Interviewer: The target is a putative gamma-glutamylcyclotransferase from Pseudomonadota.

Target sequence: MRFFFYGTLLDPDVTALVLGRRMAPGMFQRAILPGHARWRVQGGSYPIVVPDARAEVVGAVVSGLSQRDIERLARYEGPGYRIAPLKVKLGGVTTVVSVFEPVKSRLQPSRDVWDLHQWQLQAKRAFISRVRAALSAPPAYSRP

Starting minibinder sequence: NDYYMIKLMSLERQRTYLRRLYKLFEEDKDLFTEEDLKDILKVVKELKKSADKKDKEFAQKFIKKIEEQIKKKSQ

Backbone model:
């Protein structure tokens, strides 16, 4: 199962922290999610994607994830996201992949467009500190 | 098996994922390789074992369609 990443998991330090190892750069392939917009979530620095026929989201498809990797990703994303299938453009080819999509009842978009580079400059350090702390806590419930 | 991760979801989330996957399959069956279809088939067969009648009926329909497509690809 290939996953499309569109948010904080595009950052190699975040993926290294979540998966417990550095991913090879070649494991990430640029892809486009058509018909969606990417917004900062209300009350957080991370993004969600929502349907928007006029927009598209640039992200990456990641292959070679183990069962344990996917379990770690699901724990990181928490109950605000669910795994769902959808179509992306990968090298110009329509491909079915899995995505962590927002659960509408749990997460709402802000009016701010989410940008990876801006997030890396402004929010990443504090975000990683919170993630590292959460990963050291007993596994029970996931973060909002 | 890339699709077996669906079994780690709650039953409600499994239903949602598999029904959305069925819709994509019906729209364009050629988006799925034979290997994808074999992996999906294993997961849908597990859903067929559900006590929920709607799950069983959906699973039986999807299994039939997957098997037809696998047979077509092997010819």
């Amino acid at each position: 199962m290939r996953f499309f990443f569109y948010g904080t998991l595009l950052d190699p330090d975040v993926t290294a922290l979540v998966l417990g190892r550095r991913m090879a750069p070649g494991m990430f392939q640029r892809a486009i999610l058509p018909g969606h917009a990417r917004w900062r979530v209300q009350g957080g620095s991370y993004p969600i994607v929502v349907p928007d026929a006029r927009a598209e989201v640039v992200g990456a498809v990641v292959s070679g994830l183990s069962q344990r990797d996917i379990e770690r990703l699901a724990r990181y994303e928490g109950p605000g996201y669910r795994i769902a299938p959808l179509k992306v453009k990968l090298g110009g080819v329509t491909t079915v992949v899995s995505v962590f999509e927002p659960v509408k009842s749990r997460l709402q978009p802000s009016r701010d467009v989410w940008d990876l580079h801006q997030w890396q400059l402004q929010a990443k350090r504090a975000f990683i500190s919170r993630v590292r702390a959460a990963l050291s806590a007993p596994p029970a419930y996931s973060r909002p | 098996n890339d699709y077996y991760m669906i079994k780690l979801m709650s039953l409600e989330r499994q239903r949602t994922y598999l029904r959305r996957l069925y819709k994509l399959f019906e729209e364009d069956k050629d988006l799925f390789t034979e290997e994808d279809l074999k992996d999906i088939l294993k997961v849908v067969k597990e859903l067929k074992k559900s006590a929920d009648k709607k799950d069983k009926e959906f699973a039986q329909k999807f299994i039939k369609k997957i098997e037809e497509q696998i047979k077509k690809k092997s010819q």

Designer: All structures and changes in binding here are computed, not measured.

Interviewer: What does R13M do to the starting binder?

Designer: It ranks about the same, so the starting design remains the baseline. R13, in the binder's second helix, only grazes the target's P79, Y81 and R82, and methionine finds no lasting contact. There seems to be little to lose here.

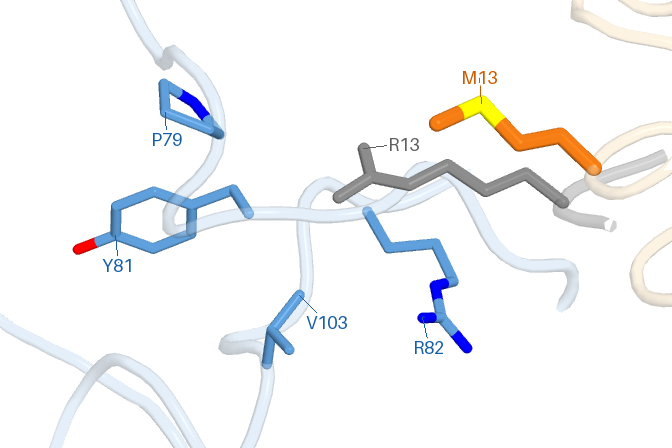
R13M near target P79, Y81 and R82, with the old side chain in gray, the new one in orange and target residues in blue. Each close-up shows one of several predicted models, with close polar atoms joined by dashes; a bond that most other predictions lack is treated as absent in the text.

Interviewer: And E27I, further along that helix?

Designer: The predicted effect is strongly negative. E27 forms a salt bridge with the target's K87, which isoleucine cannot do. The new side chain makes no stable contact and the binder shifts, suggesting that the charge pair helps hold it in place.

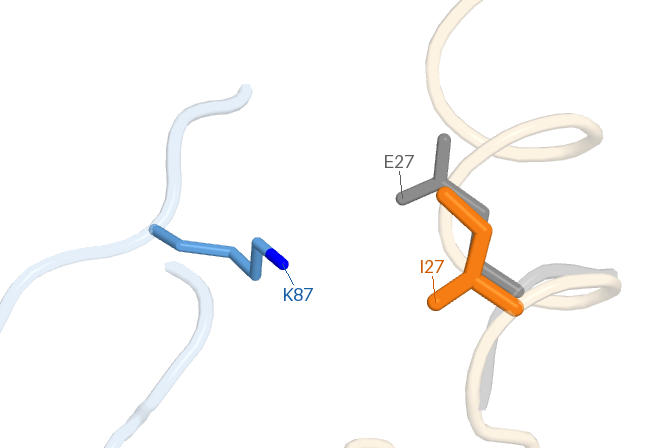
E27I beside target K87.

Interviewer: How does L21K fare?

Designer: It is predicted to bind far worse. L21, also in the second helix, rests against the target's P85, whereas the variant cannot be placed reliably on the target. A charged side chain is probably a poor partner for that nonpolar ring.

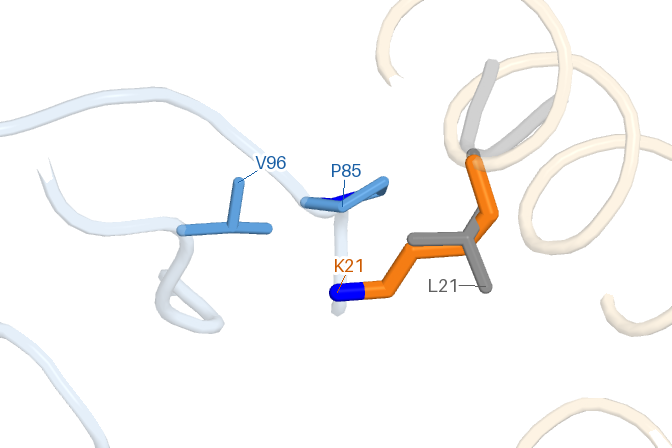
L21K near target P85 and V96, with the variant laid onto the earlier design's pose.

Interviewer: What about L24W?

Designer: That variant ranks worse. Binder L24 lies against target P85, K87 and V96. Tryptophan keeps those neighbors and adds L86, but the binder moves and its R20 loses a salt bridge to target E101. The bulky ring may gain local contact at the expense of the wider fit.

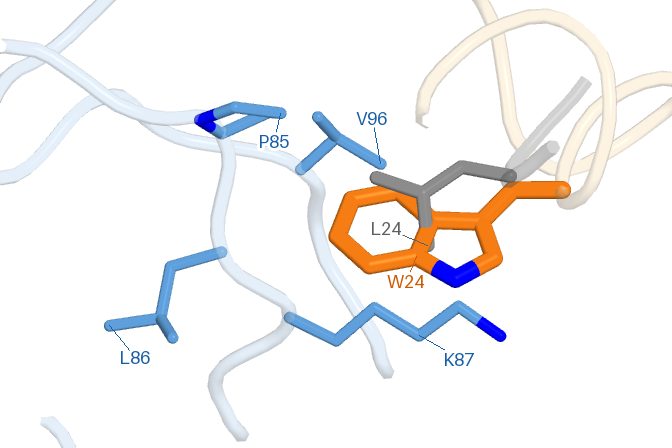
L24W among target P85, L86, K87 and V96.

Interviewer: What happens with R20K?

Designer: Predicted binding hardly changes, and R20 stays. Like arginine, lysine touches the target's P85 and pairs with its E101, while sitting near its positively charged R82. Either long, positive side chain appears able to do this job.

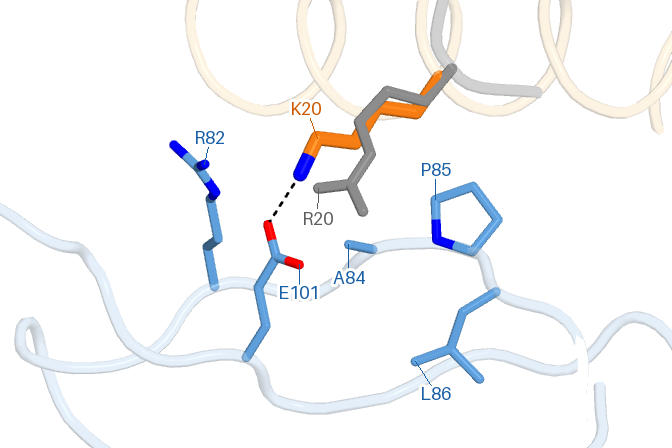
R20K with target R82, P85 and E101.

Interviewer: And I6V, in the binder's first helix?

Designer: It ranks level with the baseline and is not kept. Both isoleucine and the smaller valine only brush the target's M1, so the missing carbon probably contributes little to the interface.

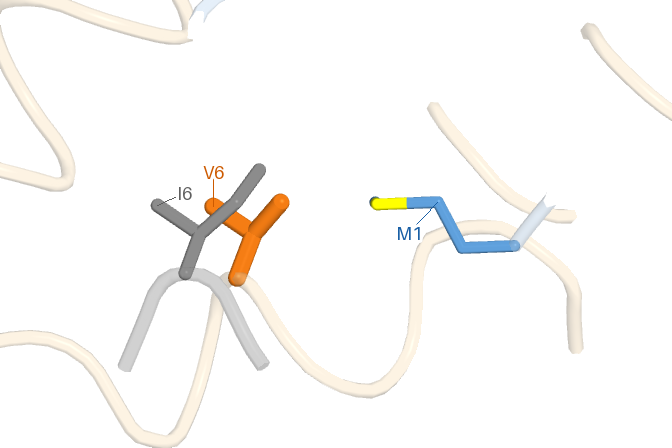
I6V beside target M1.

Interviewer: What does D36N do in the third helix?

Designer: It is a better predicted binder and becomes the baseline. D36 has no consistent target contact, and the neutral asparagine only skims target M1, which hardly explains the gain. The benefit may be indirect: binder M5 trades target Q67 for the hydrophobic F3 and I83, and binder L21 reaches target M1.

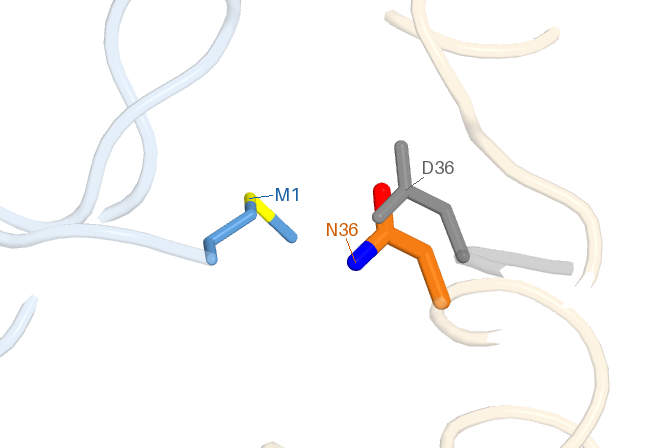
D36N near target M1.

Interviewer: With that carried forward, how does F32M do?

Designer: The predicted effect is positive, so the baseline now carries F32M/D36N. Both side chains touch target V96 from a binder loop, but with flexible methionine the binder settles differently. Its R20 gains a hydrogen bond to the backbone of target P85, and its L24 reaches target L86.

There are costs: binder M5 leaves target I70, binder L21 leaves target M1, and binder R13 loses a hydrogen bond to the backbone of target Y81 while approaching the like charge of target R82. The closer fit around target P85 may outweigh them.

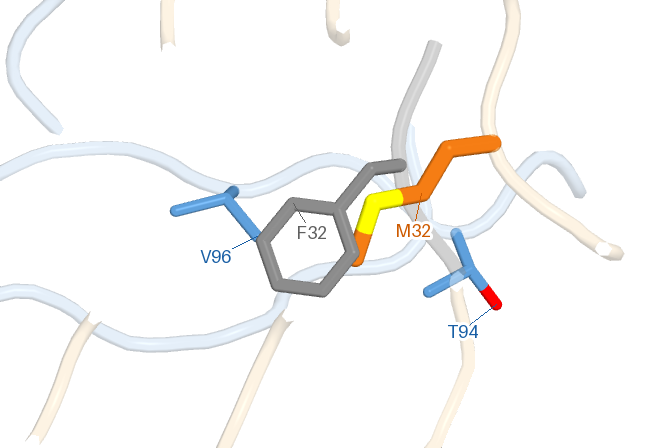
F32M near target T94 and V96, with the old binder laid onto the new pose.

Interviewer: What if N36D now restores the aspartate?

Designer: That is expected to be a weaker binder. In the shifted pose, N36 touches target T95 and V96 and hydrogen-bonds to the V96 backbone. Aspartate keeps the bond and the T95 contact but no longer nestles against V96. A neutral amide seems to suit this uncharged patch better.

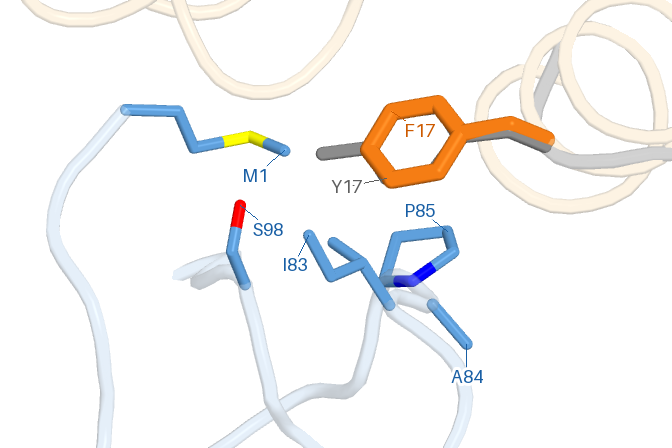
N36D beside target T94, T95 and V96.

Interviewer: How about Y17F, in the second helix?

Designer: The predicted effect is neutral, and tyrosine stays. Both rings cover target I83, A84 and P85. Removing the hydroxyl costs a hydrogen bond to target S98, while binder F17 and L21 gain contact with target M1. The bond may be dispensable, or the new contacts may compensate.

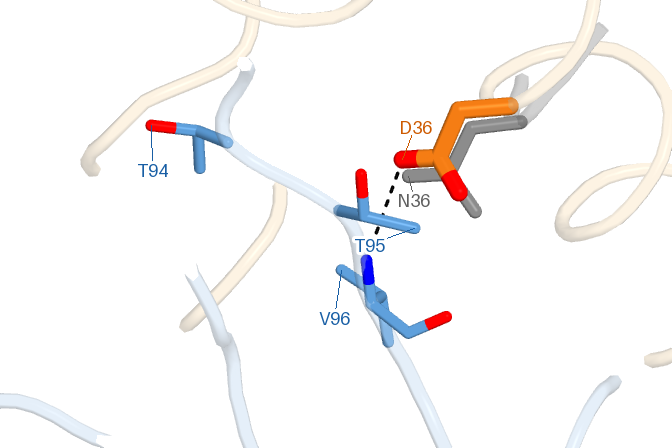
Y17F with target M1, I83, A84, P85 and S98.

Interviewer: What comes of L31K?

Designer: The ranking barely moves, and the baseline stands. In the current pose, L31 at the end of the second helix only grazes target V93 and T94, as does lysine. A charge here can probably stay in water.

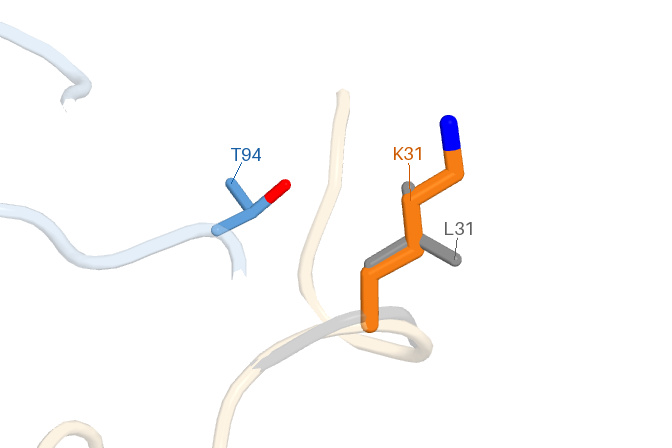
L31K near target T94.

Interviewer: And D2F, near the binder's N-terminus?

Designer: It is a poorer predicted binder. The backbone of D2 hydrogen-bonds to the backbone of target M1. Phenylalanine leans against M1 but loses that bond, perhaps because accommodating the ring moves the binder's loop.

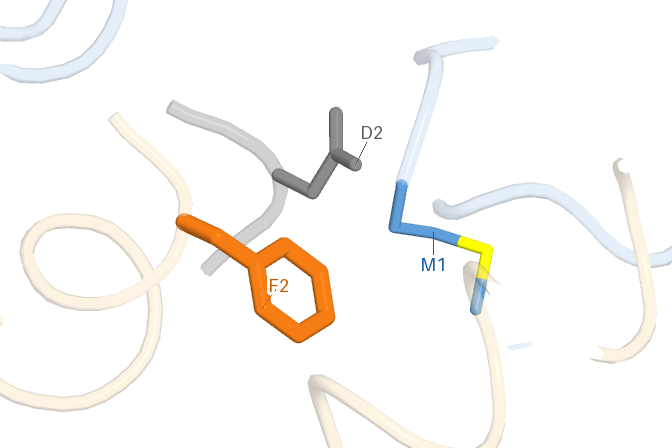
D2F beside target M1.

Interviewer: What does L24S do?

Designer: It ranks about the same, so leucine stays. L24 spans target P85, L86, K87 and V96, while the small serine reaches only K87. Binder R20 also loses its hydrogen bond to target P85, and binder N36 its packing against target V96. The contacts don't explain why these losses cost so little.

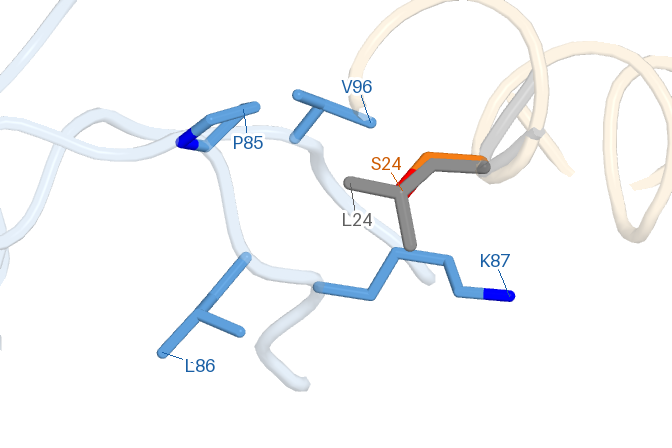
L24S among target P85, L86, K87 and V96.

Interviewer: How does I40L, in the third helix, compare?

Designer: It is predicted to bind worse. I40 sits against target V96, whereas leucine touches target M1 instead. Both are hydrophobic and equal in size, so isoleucine's branching probably fits this spot better.

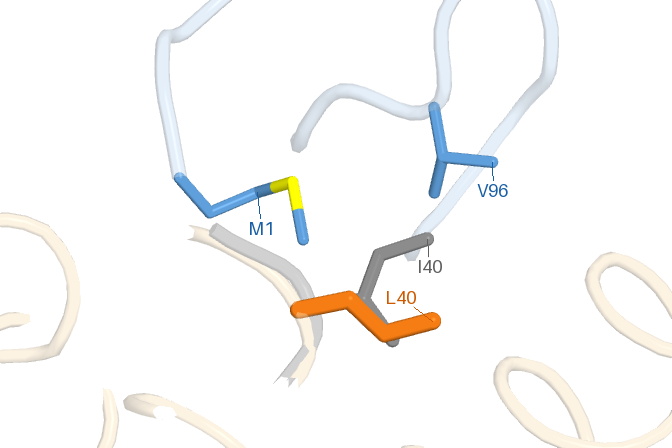
I40L with target M1 and V96.

Interviewer: What about Y4F?

Designer: Predicted binding is much the same, and the substitution is not kept. From the first helix, Y4 lies across target S66, Q67 and I70, while phenylalanine retains only Q67. The hydroxyl and the wider contact seem to add little.

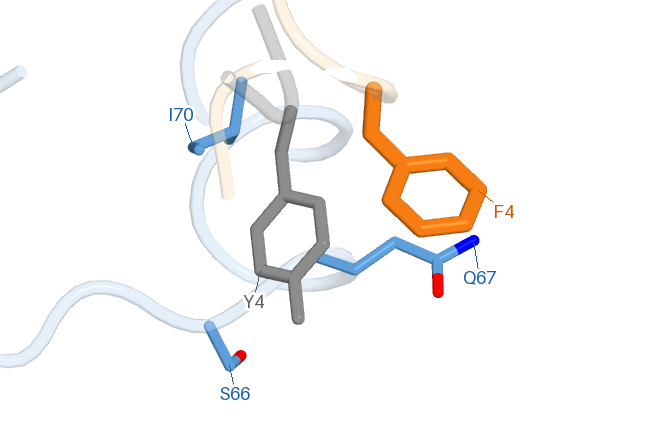
Y4F near target S66, Q67 and I70.

Interviewer: And R13Q?

Designer: It ranks alongside the baseline, which stays unchanged. R13 now lies against target R82 despite their like charges, and neutral glutamine makes only glancing contact. Elsewhere, binder Y4 gains a hydrogen bond to target Q67, and binder L8 moves from target E71 to A74. Any repulsion between the arginines appears to be minor or offset by their contact.

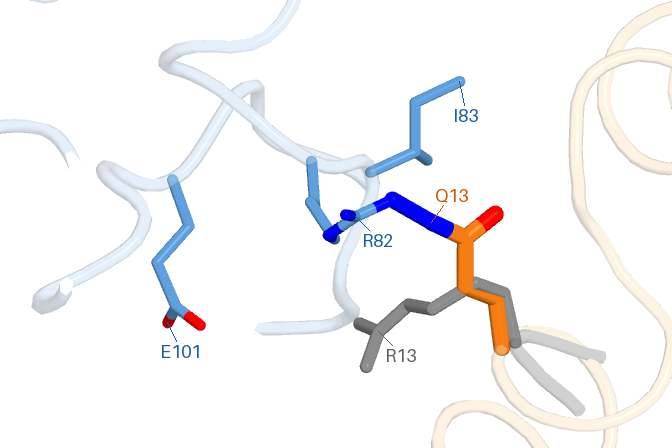
R13Q with target R82, I83 and E101.

Interviewer: What is the result for L24E?

Designer: It is expected to be a far weaker binder. Leucine's contacts with target P85, L86, K87 and V96 give way to a complex with no dependable arrangement. Since serine is tolerated, lost hydrophobic contact alone is an unlikely cause. Partly burying a negative charge may be the problem, even with K87 nearby.

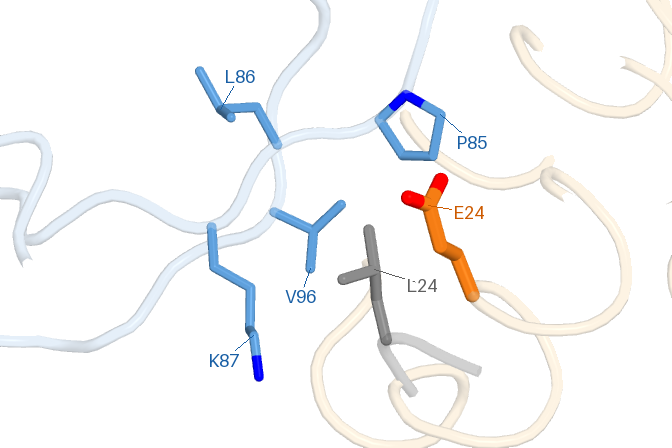
L24E among target P85, L86, K87 and V96.

Interviewer: How does R20V fare?

Designer: It ranks far worse. R20 lies along target P85, hydrogen-bonds to its backbone and forms a salt bridge with target E101. With valine, the binder's placement is uncertain. Lysine was tolerated in the starting design, so length and positive charge are probably what valine lacks.

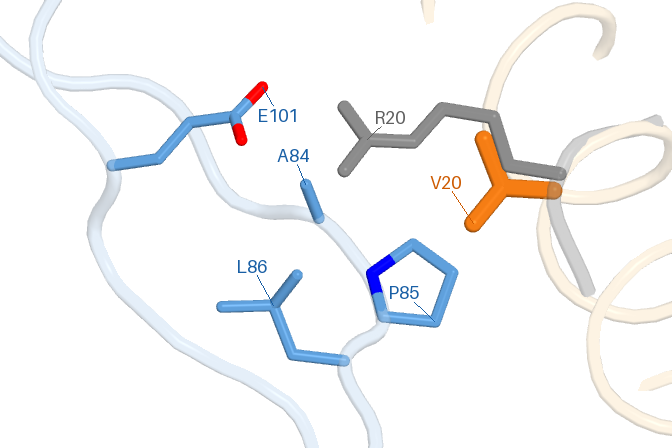
R20V near target A84, P85, L86 and E101, with the variant laid onto the earlier design's pose.

Interviewer: Which design comes out best overall?

Designer: F32M/D36N, which ranks far better than the start and has a confidently predicted interface.

Its sequence: NDYYMIKLMSLERQRTYLRRLYKLFEEDKDLMTEENLKDILKVVKELKKSADKKDKEFAQKFIKKIEEQIKKKSQ

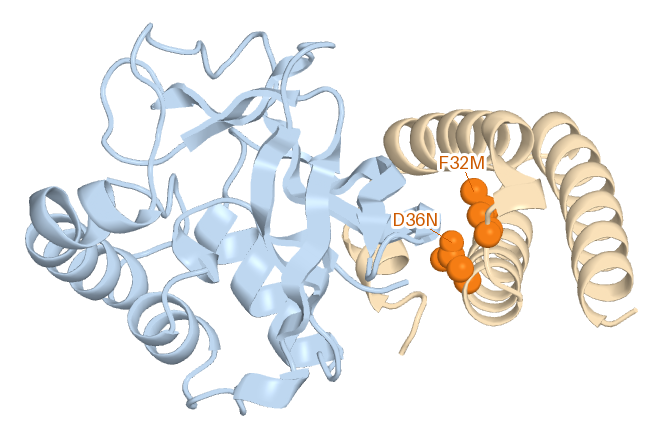
The final complex, with the target in pale blue, the binder in pale orange and the F32M/D36N side chains as orange spheres.

Interviewer: So what does this target want from a binder?

Designer: The predictions favor a helix lying along the target's strand from I83 to K87, with nonpolar contacts flanked by salt bridges. On the binder, that means a hydrophobic residue at 21 against target P85, a long positive side chain at 20 for target E101, and an acidic one at 27 for target K87. Either tyrosine or phenylalanine serves at 17.

Around target V96, they favor binder methionine at 32, neutral asparagine at 36 and isoleucine at 40. Binder position 2 does better with aspartate, which keeps the backbone hydrogen bond to target M1, than with phenylalanine. Binder positions 4, 6, 13 and 31 tolerate the substitutions tried, and 24 accepts leucine or serine.

The predictions argue most strongly against putting lysine at 21 or glutamate at 24, or replacing the charges at 20 and 27 with nonpolar side chains. They also disfavor a ring as bulky as tryptophan at 24.